# Side chains at the interface of a minibinder and an oxidoreductase domain

The target, a pyruvate/ketoisovalerate oxidoreductase catalytic domain-containing protein from Prevotella sp. CAG:1058: MLEKFEGRVQPGGVLIYDGYGIINPPTREDIKGYRIDAMDAANEMNNAKAFNMIVLGGLLKLRPVVKIESVLKGLKKTLPERHHHLLPMNEAAILKGMELIREQ

The starting 72-residue minibinder: GQYLESNMSPAEARKEIDKMEKNTVVVKAIPEKERGAGEAAEELAYEEGRRELRAAMNTLRAAVEVEEEEAQ

The predicted pose of the binder on its target:
């Protein structure tokens, strides 16, 4: 499975993968492989939908192109006001992703 | 910490986001039952990973706009 996705990465590119159910790590030496166990983390947070924010957190760790506050402000602009109370959970998921991402 | 310092200008950040989108492949977790479905399940995982990457990059682009607006 993971072997086929390695083939889609350009030389010098980046592969980010969830380790859930994966037995064999990436084998290519010309790419940067990163593991982020986002499925397990989302389950521990009792929020299966948080995994997108966990992956985003991992991406920000690798390339901190913006402040986390700016990400949250941007999300707030698109969320209905009744959902603004969910922003702390999004922040927690982003921070968790930054913690969990690791080089393989 | 609860924050990550960014030292990039908005123009620089947009270039890095475009580069990340071009050079990164995200593979989502694949449920065990789908792992036995062969090439169709693999294409779904790839397509979902591309959707996730695109959405993540657009979220970052919106954040760049916030930073640009606040710098004025």
């Amino acid at each position: 499975m993971l072997e086929k996705f390695e083939g889609r990465v350009q030389p010098g590119g980046v592969l980010i993968y969830d380790g859930y159910g994966i037995i064999n790590p990436p084998t290519r030496e010309d790419i940067k492989g990163y593991r982020i166990d986002a499925m397990d983390a989302a389950n521990e947070m009792n929020n299966a939908k948080a995994f997108n924010m966990i992956v985003l957190g991992g991406l920000l760790k690798l390339r901190p192109v913006v402040k986390i506050e700016s990400v949250l402000k941007g999300l707030k602009k698109t969320l209905p006001e009744r959902h603004h109370h969910l922003l702390p959970m999004n922040e927690a998921a982003i921070l968790k992703g930054m913690e969990l991402i690791r080089e393989q | 910490g609860q924050y990550l310092e960014s030292n990039m200008s908005p123009a620089e950040a947009r270039k890095e986001i475009d580069k990340m989108e071009k050079n990164t492949v995200v593979v989502k977790a694949i449920p065990e039952k789908e792992r036995g479905a062969g090439e169709a399940a693999e294409e779904l995982a790839y397509e979902e990973g591309r959707r996730e990457l695109r959405a993540a990059m657009n979220t970052l682009r919106a954040a760049v706009e916030v930073e640009e607006e606040e710098a004025q």

The binder's strand paired with the target's backbone from V14 to D18. Its long second helix ran past target F51, N52, L56 and S70, while its first helix and N-terminal loop met the target loop around R63 and V65.

All structures were computed, as was every gain, loss or tie in binding; nothing was measured. Each round altered the baseline, the best design so far. Residues belong to the binder unless marked as the target's.

## The strand and the long helix

Round 1 made T24I + A56I. On the strand, T24 had touched target V14 and I16; on the long helix, A56 had hardly reached target L56 and L59. The pair rendered the binder stickier in the prediction and became the baseline. I24 kept only target V14, while I56 settled against target N52, V55 and L56. Isoleucine probably filled a largely nonpolar space that alanine had left open, though either change could have contributed.

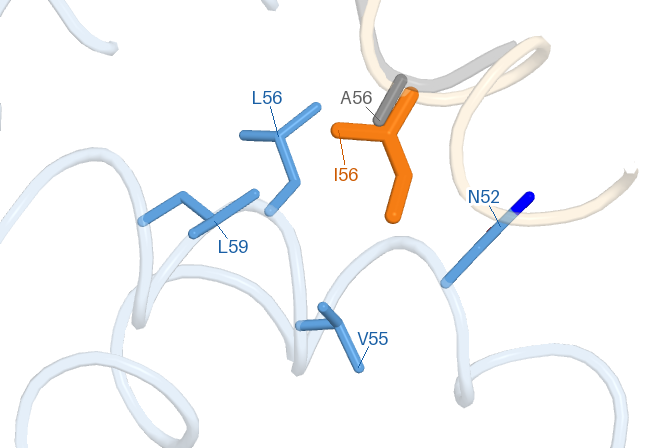
A56I beside target N52, V55, L56 and L59, with the old side chain gray, the new one orange and target residues blue. These views use one predicted model apiece and draw its polar contacts as dashes; a bond that most other predictions lack is treated as absent in the text.

Round 2 tried V27A + L60F. V27 had rested on target F5 and Y17, and the long helix's L60 on target L56 and L60. For this variant, predicted binding strength persisted, so the baseline stood. A27 kept the same neighbors and backbone hydrogen bonds, and F60 added target L59 and V65. A smaller side chain and a larger one may have offset each other.

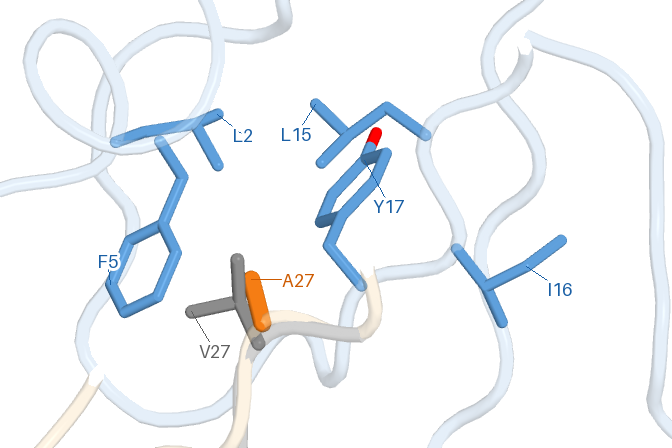
V27A among target F5, L15, I16 and Y17.

Round 3 brought E52M + V66Y to the long helix, where E52 had touched target F51 and V66 had touched target S70 and K73. The modelled grip was about the same, and neither change was kept. M52 added target V55; Y66 found no new partner, and E70 lost its salt bridge to target K73. The extra bulk apparently bought little.

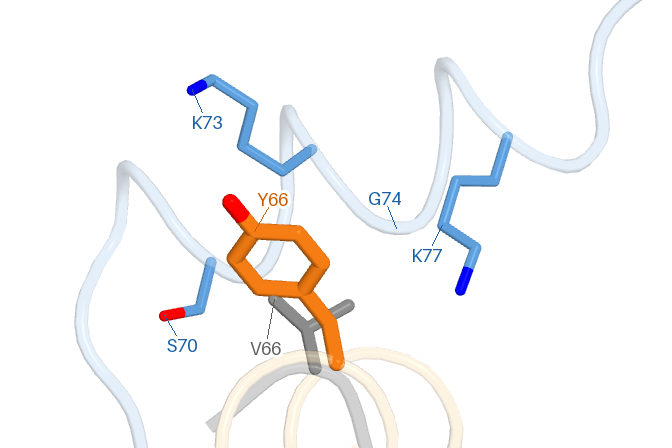
V66Y near target S70, K73, G74 and K77.

Round 4 made K28P + E52A. Both old residues had leaned on target F51, K28 from the loop just after the strand. Together the changes rendered the binder stickier by prediction, and both joined the baseline. A52 still touched target F51, P28 only grazed it and target D18, and V26 now reached the ring too. Removing long, charged side chains may have let this aromatic residue sit more comfortably, and proline may have stiffened the loop.

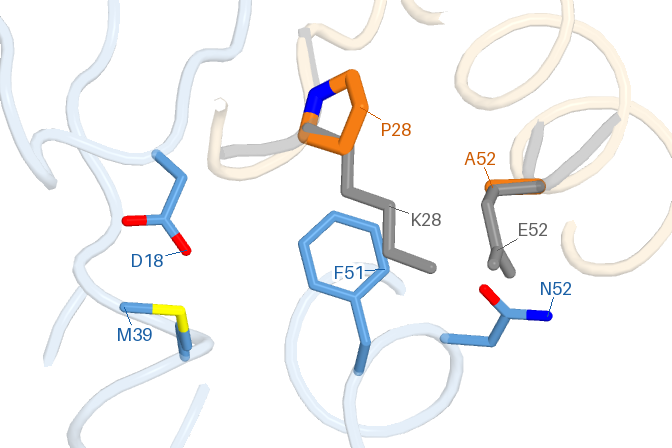
K28P and E52A around target D18, M39, F51 and N52.

## The N-terminal loop and the loop after the strand

Round 5 tested Q2N + A29P. Q2 had brushed target M98, and A29 had lain against target D18, Y20 and M39. Computed binding strength persisted, leaving the baseline in place. N2 had no lasting partner. P29 added target F51 while V26 lost it, perhaps an even exchange.

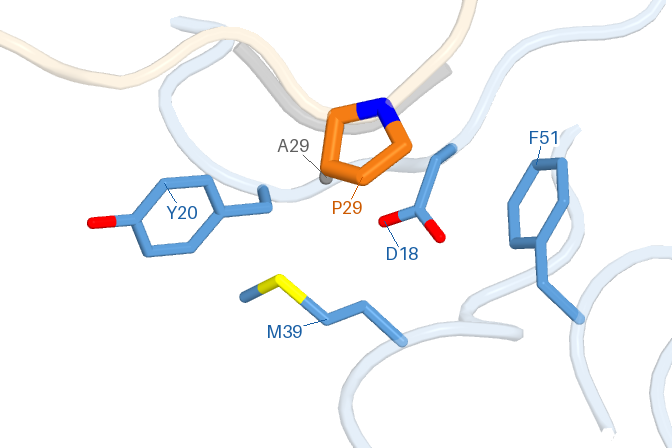
A29P with target D18, Y20, M39 and F51.

Round 6 paired K19E + A29P. K19, in the first helix, had no stable contact, and A29 had the same neighbors as before. The binder was predicted to grip about as well, and the pair was dropped. E19 also stayed clear of the target, which probably made the charge reversal harmless. P29 reached target F51, this time without V26 losing it, yet brought no evident benefit.

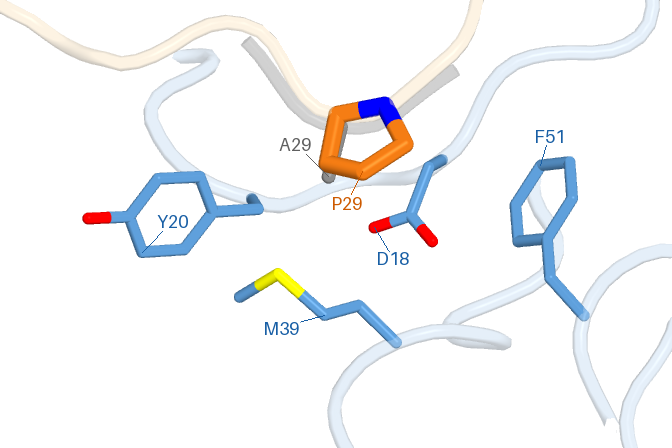
A29P next to target D18, Y20, M39 and F51.

Round 7 combined Q2N + L4F in the N-terminal loop. Q2 had skimmed target M98, and L4 had touched target L60, P64 and M98. The changes left the modelled binder no more or less sticky and were set aside. Neither new residue held a consistent contact, suggesting that this end contributed little.

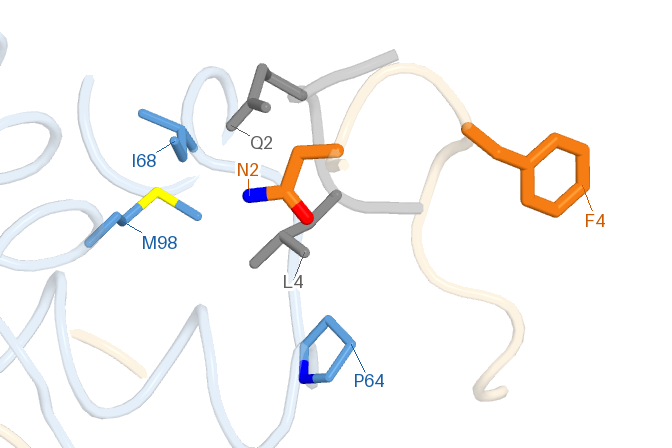
L4F and Q2N near target P64, I68 and M98, with the old binder laid onto the new pose.

Round 8 tried Q2N + A55S, at residues that had only grazed target M98 and N52, respectively. Expected binding strength held level, as did the baseline. N2 made no firm contact, and S55 remained at the edge of target N52, apparently without a partner for its hydroxyl.

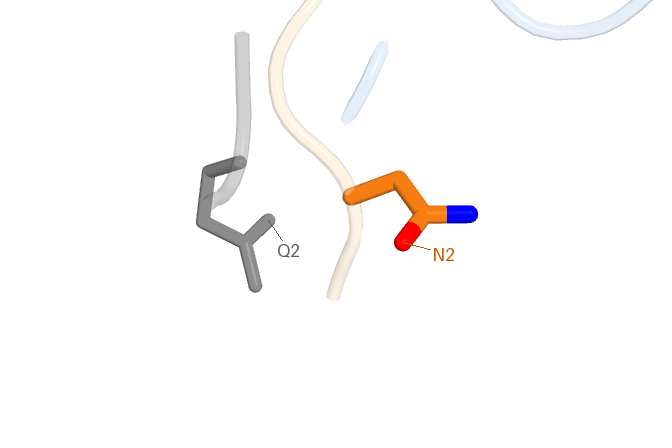
Q2N, with the old binder laid onto the new pose and no target residue close enough to draw.

Round 9 joined L4F + A29P, replacing the leucine on target L60, P64 and M98 and the alanine on target D18, Y20 and M39. The predicted grip was similar, so neither was adopted. F4 now met target I68 and M98, and P29 again added target F51. Phenylalanine's differing placement between rounds suggested a loosely held terminus.

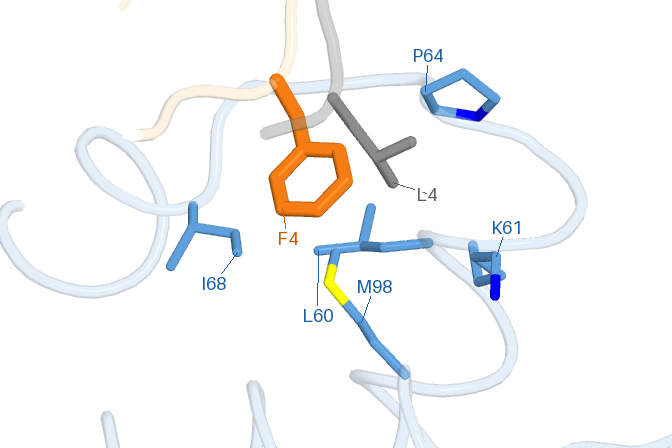
L4F among target L60, K61, P64, I68 and M98.

Round 10 made K22R + A29P. K22, in the first helix, had scarcely touched target Q10; A29 sat as before. The pair rendered the binder no more or less sticky in the calculation and was not retained. P29 made its usual contacts, while R22 found no regular partner, so its charge probably faced solvent.

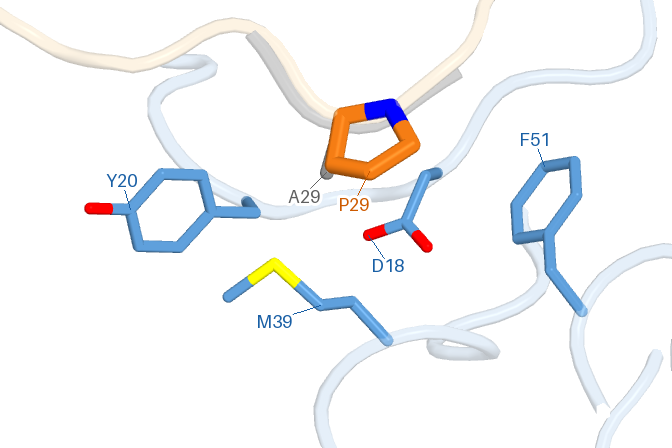
A29P against target D18, Y20, M39 and F51.

Round 11 tested A29P + A55S, at the alanines beside target D18, Y20 and M39 and near target N52. Predicted binding strength again persisted, and the baseline stayed. P29 gained target F51, V26 lost it, and S55 remained peripheral. Across its pairings, proline at 29 appeared tolerated without being helpful.

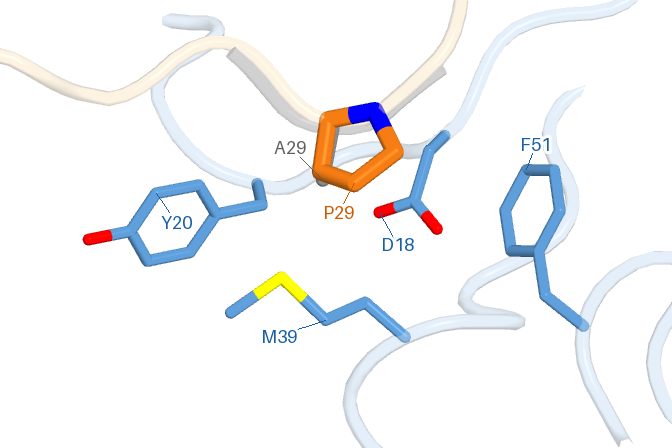
A29P alongside target D18, Y20, M39 and F51.

## The central contacts and their flanks

Round 12 made V25S + I56M. V25 had nestled against target R8, V9 and L15, and I56 against target N52, V55 and L56. The binder was predicted to grip worse, and the pair was discarded. S25 kept its backbone hydrogen bonds but lost the side-chain packing; M56 traded target N52 for L59. A small polar residue probably covered the strand's patch poorly, although methionine may have shared the cost.

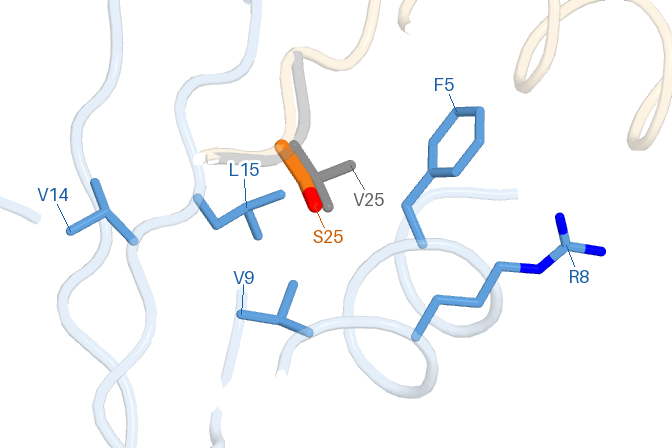
V25S facing target F5, R8, V9, V14 and L15.

Round 13 tried E16N + E34A. In the first helix, E16 had touched target V65 and formed a salt bridge with target R63; the loop residue E34 had brushed target M1. Modelled stickiness was essentially unchanged, and the baseline remained. N16 lost the bridge and only grazed target V65, while A34 had no stable contact. The bridge seemed dispensable, perhaps because water competes well for surface charges.

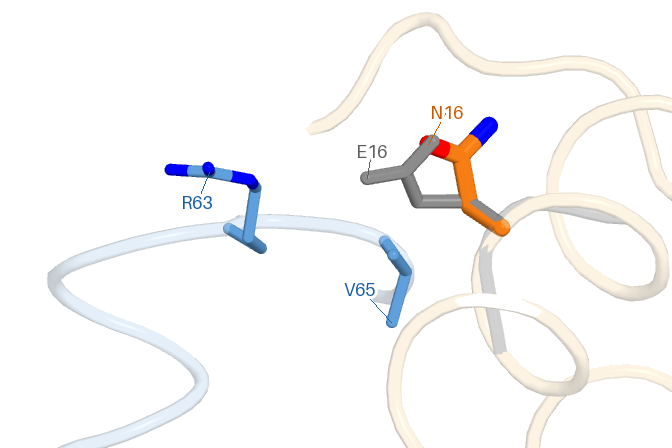
E16N near target R63 and V65.

Round 14 introduced P28L + M57Y. P28 had lightly touched target D18 and F51, and the long helix's M57 had skimmed target L59. Computed binding strength shrank, so neither was kept. L28 pressed on target F51 and V55, and Y57 on target L59, but V26 lost target F51 and N23 lost its backbone hydrogen bond to target V14. The bulkier residues may have nudged the strand out of place.

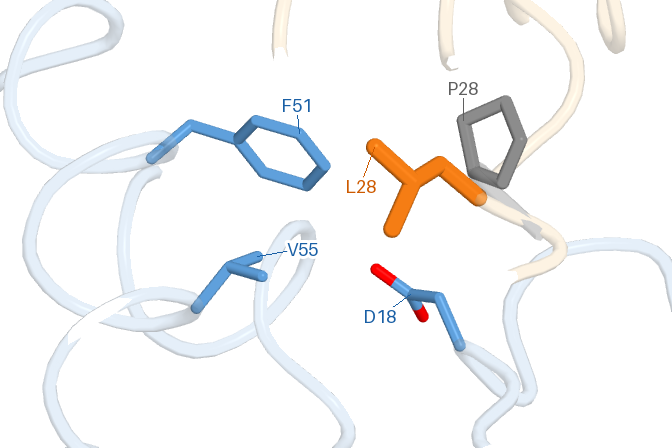
P28L beside target D18, F51 and V55.

Round 15 made E5R + V27P. E5 had just reached target P64; V27 had packed against target F5 and Y17 and hydrogen-bonded to the backbone of target I16 and D18. The predicted grip was worse, and the baseline stood. R5 had no lasting contact. P27 kept only target Y17, losing both hydrogen bonds, and A29 left target D18 and Y20. Proline lacks a backbone NH, so broken strand pairing was the likely cause.

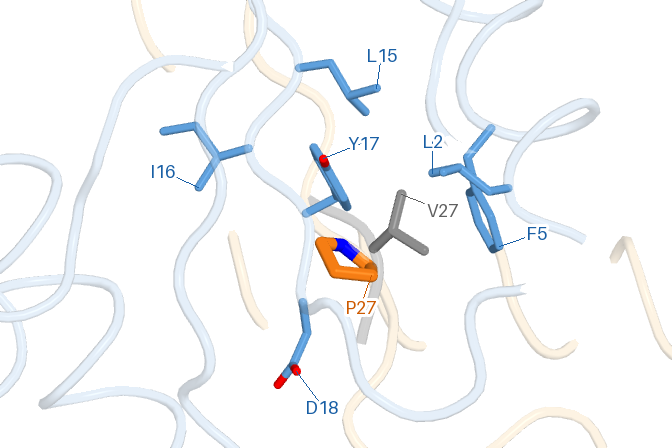
V27P among target F5, L15, I16, Y17 and D18.

Round 16 tested R35E + A63L. The loop residue R35 had touched target M1 and hydrogen-bonded to the backbone of target G21. A63, on the long helix, had fitted against target V66, S70 and V71. The pair rendered the binder less sticky in the model and was dropped. E35 lost arginine's contacts, while L63 shifted toward target V71, G74 and L75. The missing hydrogen bond, crowding by leucine, or both could have been responsible.

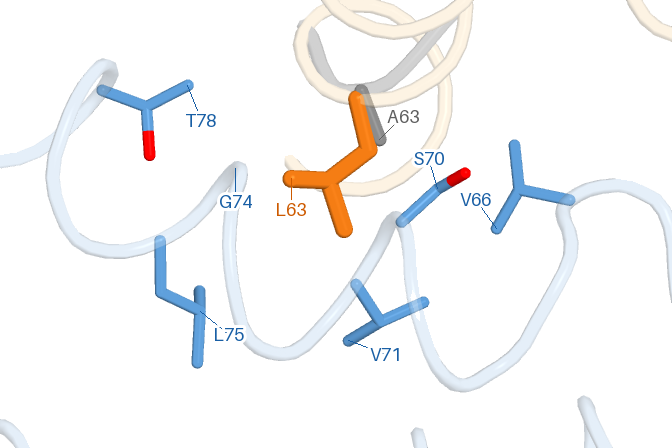
A63L near target V66, S70, V71, G74 and L75.

Round 17 combined Q2V + P28L, at the glutamine grazing target M98 and the proline grazing target D18 and F51. Predicted binding strength shrank, and the variant was left behind. V2 held no contact. L28 packed against target F51, but V26 lost that ring and V25 lost target R8. Both leucine variants had now fared worse, suggesting that proline's compact, rigid shape suited this position.

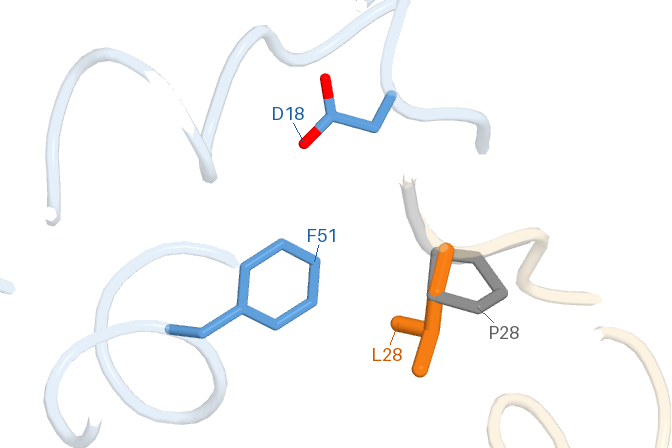
P28L beside target D18 and F51.

Round 18 restored two starting residues with A52E + I56A. A52 had touched target F51, and I56 target N52, V55 and L56. The binder was expected to grip worse, so the baseline was retained. E52 and A56 scarcely reached their target neighbors, and V26 lost target F51. This supported the value of the helix's nonpolar face without separating the two positions.

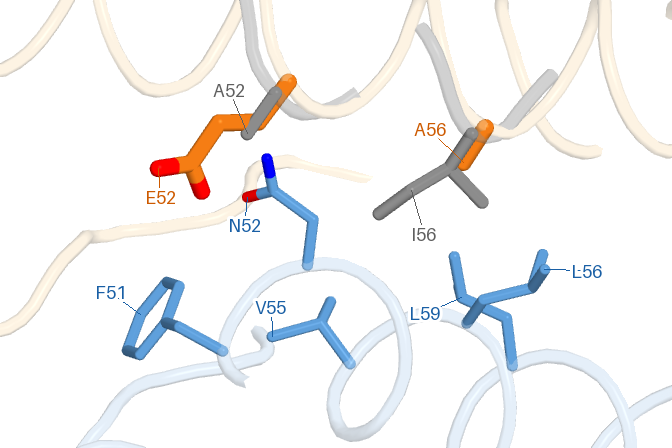
I56A and A52E facing target F51, N52, V55, L56 and L59.

Round 19 tried Q2N + M8F in the N-terminal loop, where Q2 had brushed target M98 and M8 had rested on target V65. The changes rendered the binder no more or less sticky by prediction and were not kept. N2 had no steady partner, and F8 spread onto target R63 and P64 as well. The contacts did not explain why wider coverage brought no gain.

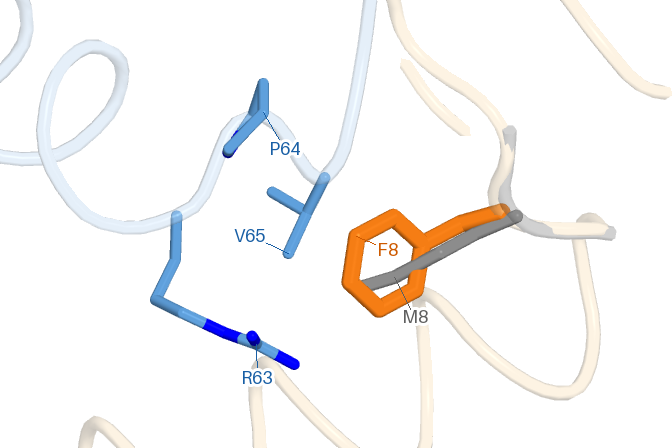
M8F against target R63, P64 and V65.

## What the target wants

The best design was the round 4 baseline, carrying T24I + K28P + E52A + A56I. It was predicted to bind better than the start, with a confidently modelled interface.

Its sequence: GQYLESNMSPAEARKEIDKMEKNIVVVPAIPEKERGAGEAAEELAYEEGRRALRAIMNTLRAAVEVEEEEAQ

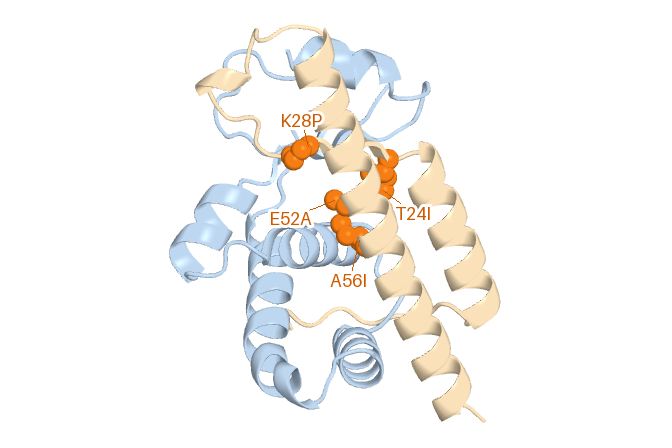
The whole final complex, with the target pale blue, the binder pale orange and the side chains that differ from the start as orange spheres.

The predictions favor an intact strand paired with target V14 to D18, with nonpolar side chains such as I24 and V25 and a backbone NH at 27. Around target F51, they favor compact, uncharged P28 and A52, with V26 reaching the ring. On the long helix, they favor isoleucine at 56 against target V55 and L56, and keeping the small A63 along with the loop's R35.

They argue against proline at 27 and leucine at 28 and, less certainly, serine at 25, glutamate at 35 and leucine at 63. Changes in the N-terminal loop and the first helix mostly made little predicted difference, and added contacts were no guarantee of improvement. Because every change came with a partner, these preferences for individual positions remain inferences.